# Fitting a helical minibinder to a bacterial MIP18 family-like domain

The site on this bacterial MIP18 family-like domain-containing protein poses a mixed chemical problem. Exposed leucine and valine side chains lie beside an acidic, proline-bearing loop, so a binder has to cover greasy surface without stranding polar groups that would otherwise pair with water. All structures and outcomes here are computed by a structure prediction model, not measured, and real binding may differ.

Target sequence: MASGTDTPNSAWREAVVSALLDSPDIVQVLRLTIVEDSDSKTLVVAASVACVDTLPTHVLAGALRDAKRRVEEVVGQSTVYLEPDLVRDPDRDEPATDVIVIKASD

Starting minibinder, 84 residues: NDNEPHPFNEESFQKVRKILRKIFKKEIAKYPGFSKREKRRIFEIKMPKARQLMEMGMSPRKVIRISKGRIKRNIPKYWKRKNQ

A model of the two together, with the target as the first chain:
Amino acid sequence: MASGTDTPNSAWREAVVSALLDSPDIVQVLRLTIVEDSDSKTLVVAASVACVDTLPTHVLAGALRDAKRRVEEVVGQSTVYLEPDLVRDPDRDEPATDVIVIKASD
Amino acid sequence: NDNEPHPFNEESFQKVRKILRKIFKKEIAKYPGFSKREKRRIFEIKMPKARQLMEMGMSPRKVIRISKGRIKRNIPKYWKRKNQ
């Protein structure tokens, strides 16, 4: 997978969202923030996700851990924060993702 | 071209959904014990994912390829949980 090298802003968003949605237990990415420090080439990835609504707590914890690992494998050096949230009414909610890519030394 | 952004439209999503339903029916038939309601629910978990990828500009062909792989990987996991 070459999505993490020489990547424009939208490609980071696509790669991370796709990695999260690979989970059998995540239904939708609700919010996504990505901050990139180009000096260190590390990312901070913070996301809220909607999960299948009947998961026991231990299954949910495992699903989130696996999803974090999947994101780390896709983007490389990173710190990943995931939180589950409720599925929201799409008619009243804001778009599901915000991506902020900050290049410190360019 | 799969690498270029593809504008979302509902008609294209419905075509993708129809194709994914056929793939899903073929794959889930390999696993005994799912009720009709369970099969429908599992399929409907997959459709918001496919829609979100298309809304982000991913081509229908790429969404089908990715979603097919997810269907093949995820059905066995749901089946194992059902039988635990």

The binder meets the site mainly through helices 2 and 3. Each mutant is made from the best design so far and compared with it. Residues belong to the binder unless marked as the target's.

## The target's helix and acidic loop

In I45L+R70L, the original I45 rests on target V27 and V52, while R70 hydrogen-bonds to target S18 and L21 and forms a salt bridge with target D22. Predicted binding drops. L45 only grazes the two valines, and L70 lies against target L21 and D22 without polar bonds. The leucines may offer too little packing to repay what is lost, though either could be responsible.

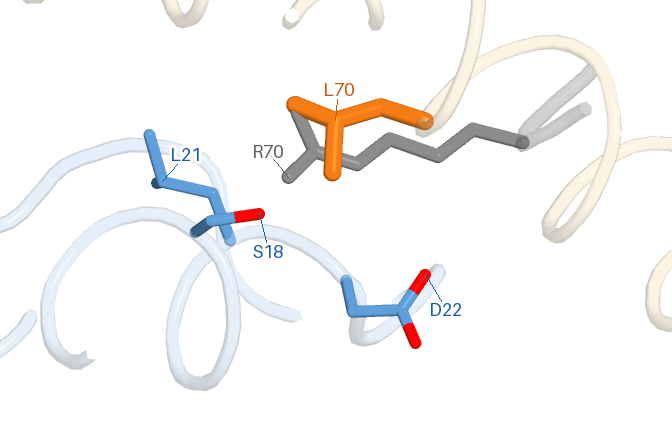
R70L beside target S18, L21 and D22, with the old side chain gray, the new one orange and target residues blue. Throughout, dashed lines are the polar contacts of just the one model drawn; some don't hold up in repeat predictions, and the text doesn't count them.

L53V+K77S shortens a leucine touching target S18 and L21 and a lysine touching target P24. As a result, modelled affinity is neither gained nor lost, and the pair is not kept. V53 scarcely reaches target L21 and S77 has no lasting contact, suggesting that both original contacts are dispensable.

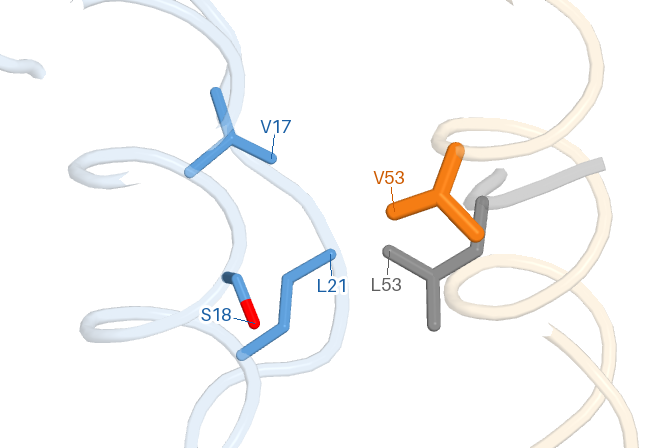
L53V near target V17, S18 and L21.

R41K+R81W alters two salt bridges, from R41 to target D53 and from R81 to target D25. This mutant is expected to fall far short of the starting design in binding. The model cannot place it reliably, so its contacts are unknown. Lysine keeps its charge whereas tryptophan does not, which casts suspicion on position 81 without isolating it.

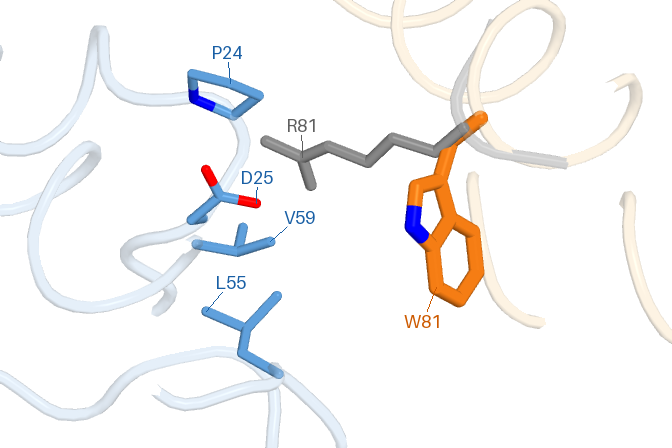
R81W laid onto the earlier pose, with target P24, D25, L55 and V59.

## The strand edge and the loop's proline

Q52Y+N74L replaces Q52, which touches target L21 and hydrogen-bonds to the backbone of target V29, and N74, which sits against target P24. The pair is predicted to be strongly affinity-reducing. No dependable complex emerges, and the loss of either polar amide could be the cause.

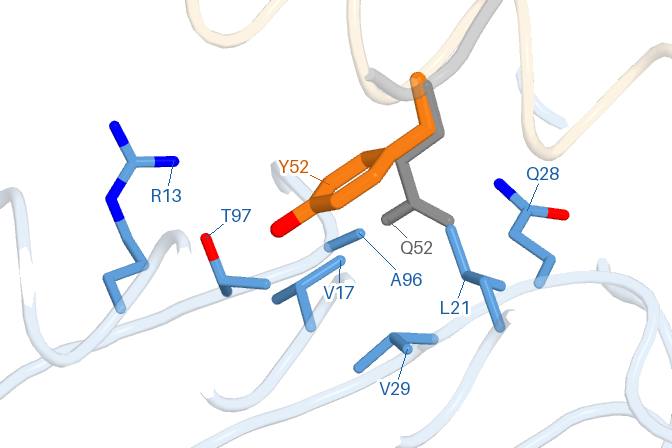
Q52Y laid onto the earlier pose, near target V17, L21, Q28 and V29.

Consider Q52T+Y78L, which changes the same glutamine and a tyrosine that covers target P24 and bonds to its backbone. It tends to improve predicted binding and becomes the best design so far. T52 touches target L21 and hydrogen-bonds to target Q28, while L78 still covers the proline. Elsewhere, N74 gains a bond to the backbone of target D22, R41 trades target D53 for D89, and I45 and K49 lose some packing. The tyrosine's hydrogen bond seems unnecessary, but neither substitution can take sole credit.

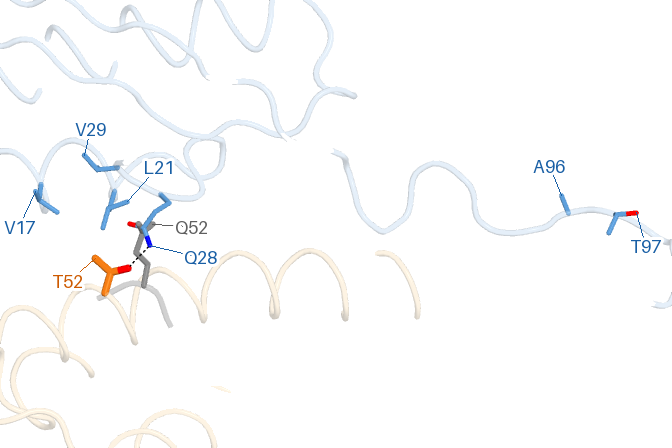
Q52T among target V17, L21, Q28 and V29.

## Around the loop's aspartates

R70Y+R81F puts aromatic rings in place of R70, paired with target D22 and bonded to target S18, and R81, paired with target D25 and touching target V59. In this model, the binder appears far worse at binding. It finds no convincing orientation, plausibly because two positive charges facing the acidic loop disappear together.

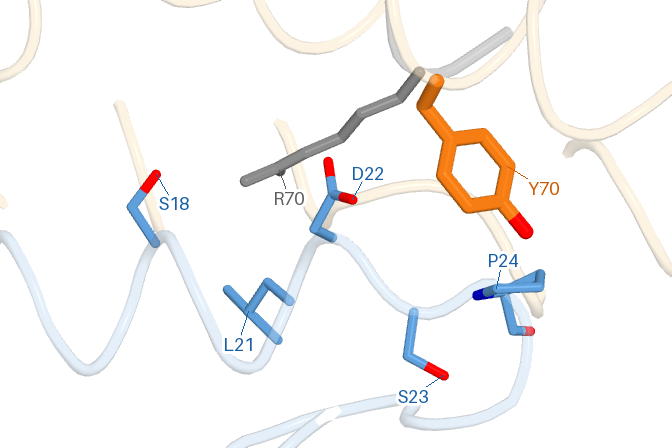
R70Y laid onto the earlier pose, with target S18, L21, D22, S23 and P24.

In R37L+R73W, R37 only brushes target D91 and E94 beforehand, whereas R73 forms a salt bridge with target D22. Computed binding drops steeply. With no trustworthy pose to inspect, R73 is the likelier cause simply because it has more to lose.

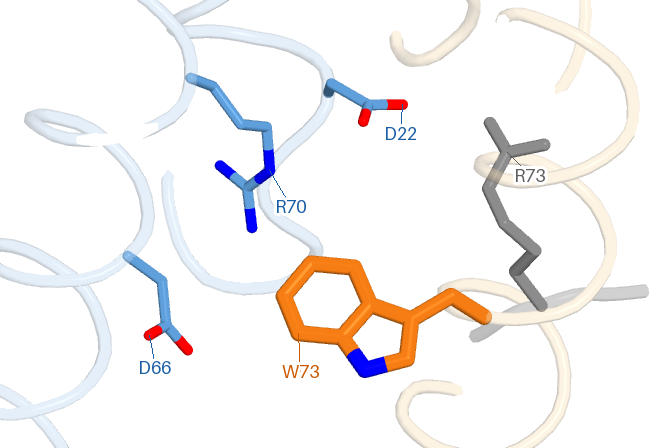
R73W near the target's D22, D66 and R70.

N74L alone removes the amide that bonds to the backbone of target D22 and lies against target P24. Much of the predicted affinity is lost, and the binder's placement becomes uncertain. Leucine is close to asparagine in size, so this spot beside the loop backbone probably needs the amide's polarity or flat shape. The substitution could also account for the Q52Y+N74L result.

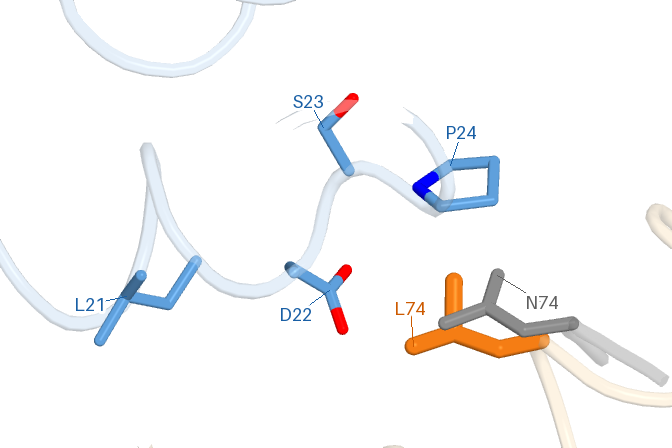
N74L beside target L21, D22, S23 and P24.

## Helix 2 along the target's strand

R37Q+I45L changes two residues with only glancing contacts, R37 near target D91 and E94, and I45, now near target P24. The mutant is expected to bind less well than the best design so far. Q37 holds no partner. L45 and K49 settle onto target V27, but T52 leaves target Q28 and R41 loses its salt bridge. Both mutants containing I45L fare worse, hinting that isoleucine's shape fits better.

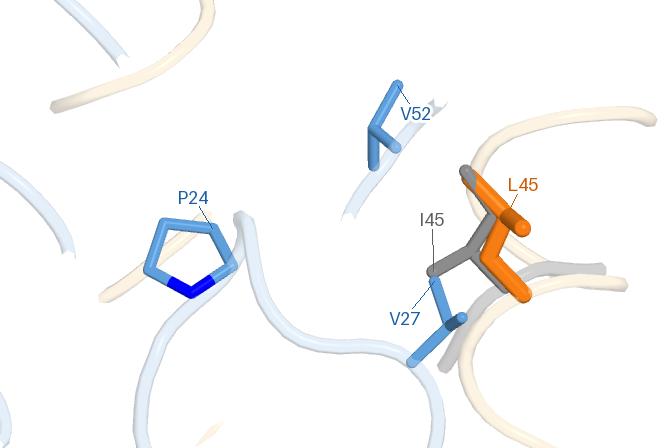
I45L near target P24, V27 and V52.

P48R replaces a proline in helix 2 that hardly reaches target V27. The change is modelled as affinity-enhancing and is carried forward. R48 lies along target V27 and hydrogen-bonds to target Q28, and I45 also meets that valine, although T52 gives up target Q28 and R41 gives up target D89. Arginine probably suits this strand by combining a greasy stem with a polar tip. Removing a proline may also steady the helix.

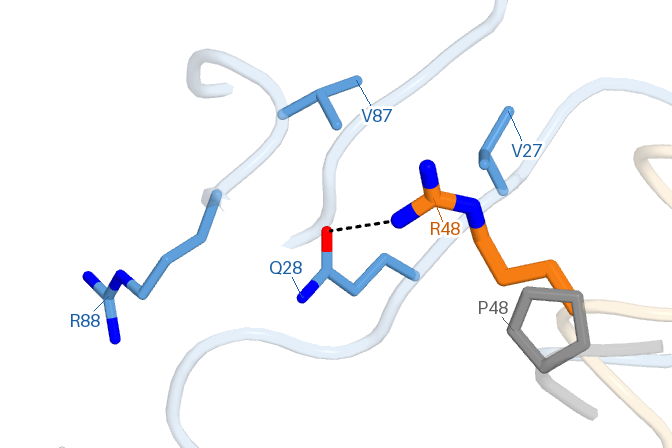
P48R with target V27, Q28, V87 and R88.

Consider R41V+R48V, which removes that new arginine from target V27 and Q28, along with R41, now only skimming target V52, D53 and T54. It tends to worsen predicted binding greatly, leaving no reliable pose. Valine cannot supply arginine's reach or side-chain hydrogen bonds, and two beta-branched residues may weaken the helix.

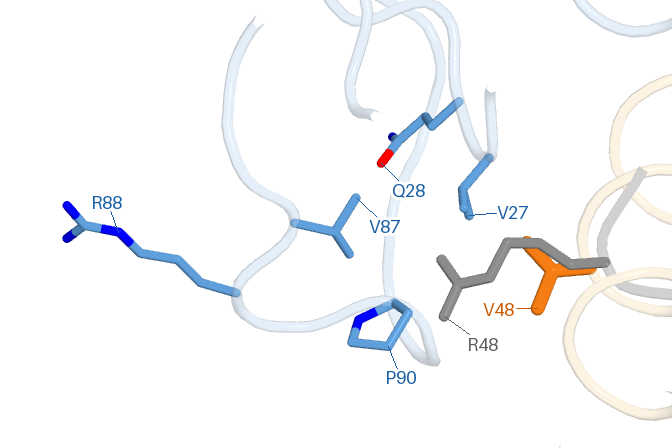
R48V near target V27, Q28, V87, R88 and P90.

## Helix 3 and the methionine patch

N74R+K77R enlarges N74, which contacts target D22 and P24, and K77, which sits near the like charge of the target's own R70. In this model, the pair leaves the binder much worse at binding. No clear arrangement is found. Arginine may be too long for position 74, and at 77 it preserves any repulsion.

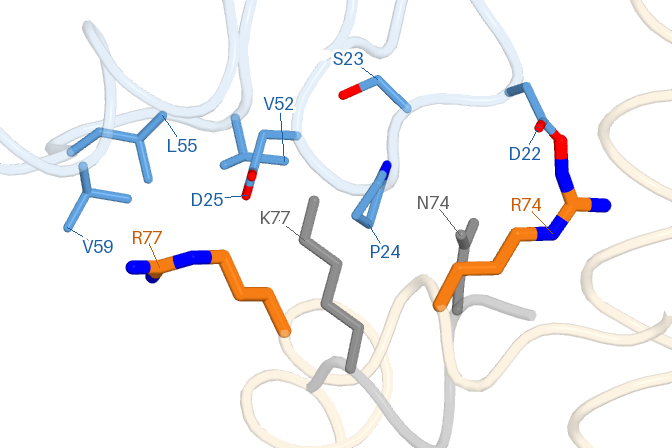
N74R+K77R with target D22, S23, P24 and D25.

M56Y+R73N changes a methionine spread over target R13, E14 and V17, and the arginine paired with target D22. Predicted binding falls sharply. Y56 retains target R13 and V17, but N73 reaches nothing consistently and N74 loses its bond to the loop backbone. The missing salt bridge is a likely contributor, though the tyrosine may share the blame.

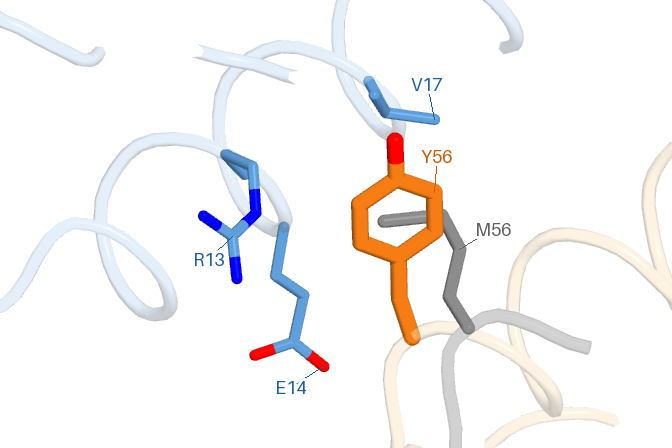
M56Y against target R13, E14 and V17.

N74L+R81Q takes the asparagine away from target D22 and P24 and the arginine away from target D25. As a result, a great deal of computed affinity is lost. The complex is again poorly defined. Since N74L does this alone, the mutant says little about Q81.

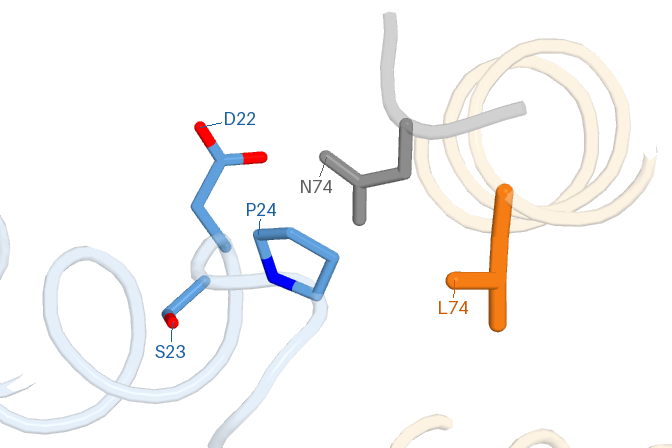
N74L next to target D22, S23 and P24.

R73Y changes a single residue, the arginine that bridges to target D22. The mutant is expected to bind far more weakly than the best design so far. The binder shifts, Y73 hydrogen-bonds to target S18, and I45 comes off target V27. Together with the tryptophan and asparagine mutants, this suggests that the charge at 73 helps hold the interface in register.

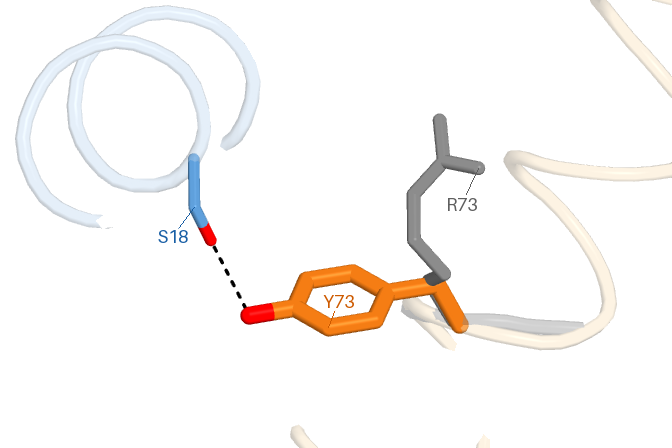
R73Y and target S18, with the old binder laid onto the new pose.

L53F+M58H replaces L53, now barely in reach of target L21, and the loop residue M58, which leans on target E14. The pair is predicted to be affinity-neutral and is set aside. F53 covers target S18 and L21, and H58 keeps the methionine's partner. The binder's R70 meanwhile loses its packing on target L21, so one contact may merely replace another.

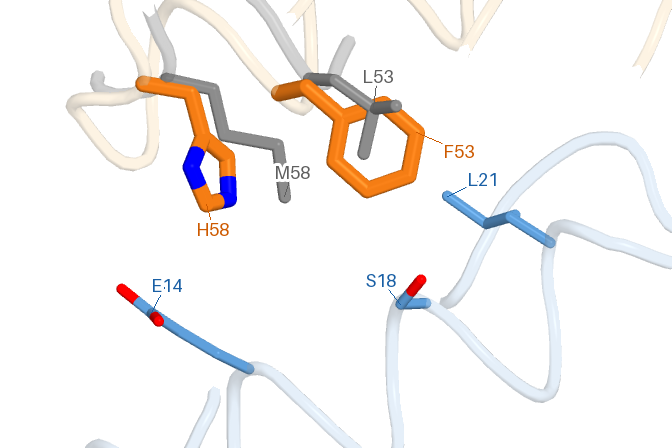
L53F+M58H with target E14, S18 and L21.

Consider L78S+R81K, which alters the leucine over target P24 and the arginine paired with target D25. It tends to worsen modelled binding severely. The binder adopts a different pose in which neither new residue holds a contact. Keeping a positive charge is not enough here, perhaps because lysine has less reach, or because serine leaves the proline uncovered.

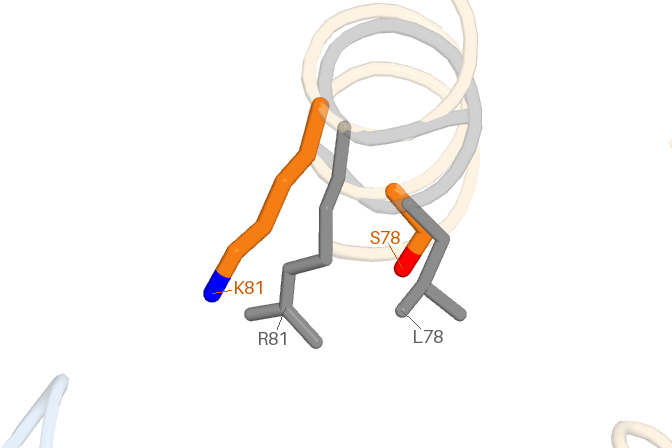
L78S+R81K with the old binder laid onto the new pose and no target residue close enough to draw.

M56I+R81E changes the methionine on target R13, E14 and V17 and reverses the charge facing target D25. In this model, binding appears far poorer. I56 touches target R13, V17 and T97 and makes a backbone hydrogen bond to the first of these. E81 has no stable partner, however, and N74 lets go of the loop. Repulsion between E81 and the acidic loop is a reasonable explanation, though it is not isolated.

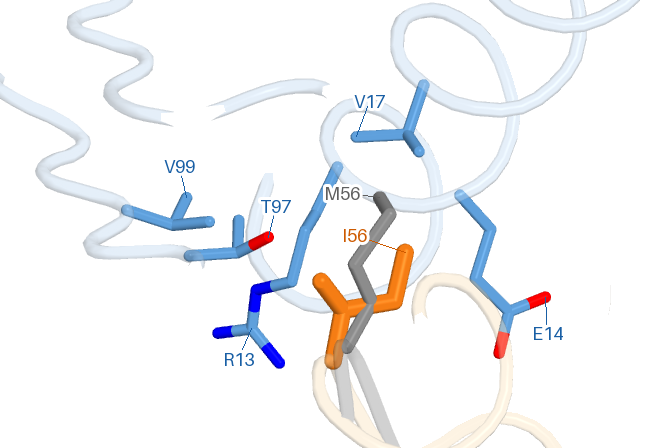
M56I near target R13, E14, V17 and T97, with the old binder laid onto the new pose.

## Either side of target L21

T52Q+R70W restores glutamine where T52 now touches only target L21, and replaces an arginine that bonds to target S18, lies on target L21 and pairs with target D22. Predicted binding rises, and both substitutions are kept. Q52 regains the backbone of target V29, and W70 lies across target L21 and D22. K49 adds packing on target V27, while N74 trades its hydrogen bond for contact with target S23. The broad indole may repay the lost polar bonds better than leucine can, with R73 still pairing with the aspartate. The earlier tyrosine mutant also lacked R81, so it is no clean comparison, and the gain here may equally come from Q52.

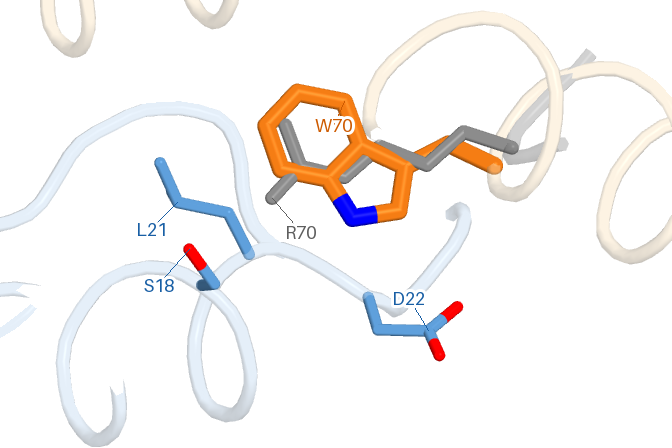
R70W against target S18, L21 and D22.

## The whole interface

The overall best design carries P48R+R70W+Y78L, with position 52 back at glutamine. It is predicted to bind far better than the start, and its interface is modelled with confidence.

Final sequence: NDNEPHPFNEESFQKVRKILRKIFKKEIAKYPGFSKREKRRIFEIKMRKARQLMEMGMSPRKVIRISKGWIKRNIPKLWKRKNQ

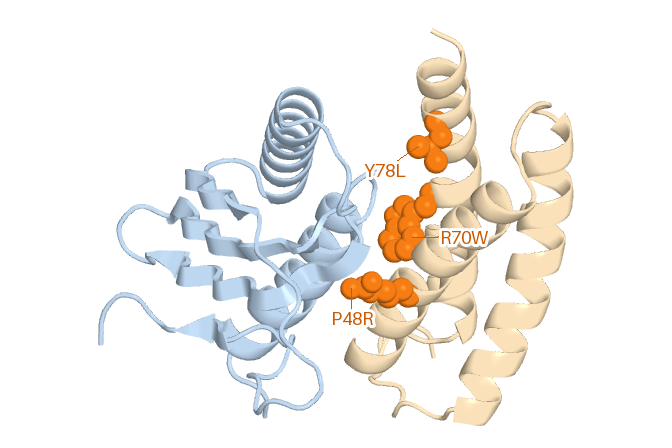
The final complex, with the target pale blue, the binder pale orange and side chains that differ from the start as orange spheres.

At the acidic loop, the predictions favor arginine at 73 for target D22, arginine at 81 for target D25, and a compact, polar asparagine at 74. Single substitutions support 73 and 74. The case for 81 rests on paired changes, all strongly unfavorable. Around these, the favored design uses hydrophobic cover, with leucine at 78 on target P24 and tryptophan at 70 on target L21.

Along the strand, the predictions favor isoleucine at 45 and arginine in place of proline at 48, with glutamine at 52 reaching the backbone of target V29. M56 covers the target's helix, K49 bonds to the backbone of target L21, S23 and I26, and K62 pairs with target E14, though none is tested alone. Positions 53, 58 and 77 appear more tolerant. The changes to avoid, by these predictions, are removing the arginines at 73 or 81, putting a greasy or long side chain at 74, and shortening 41 and 48 together to valine.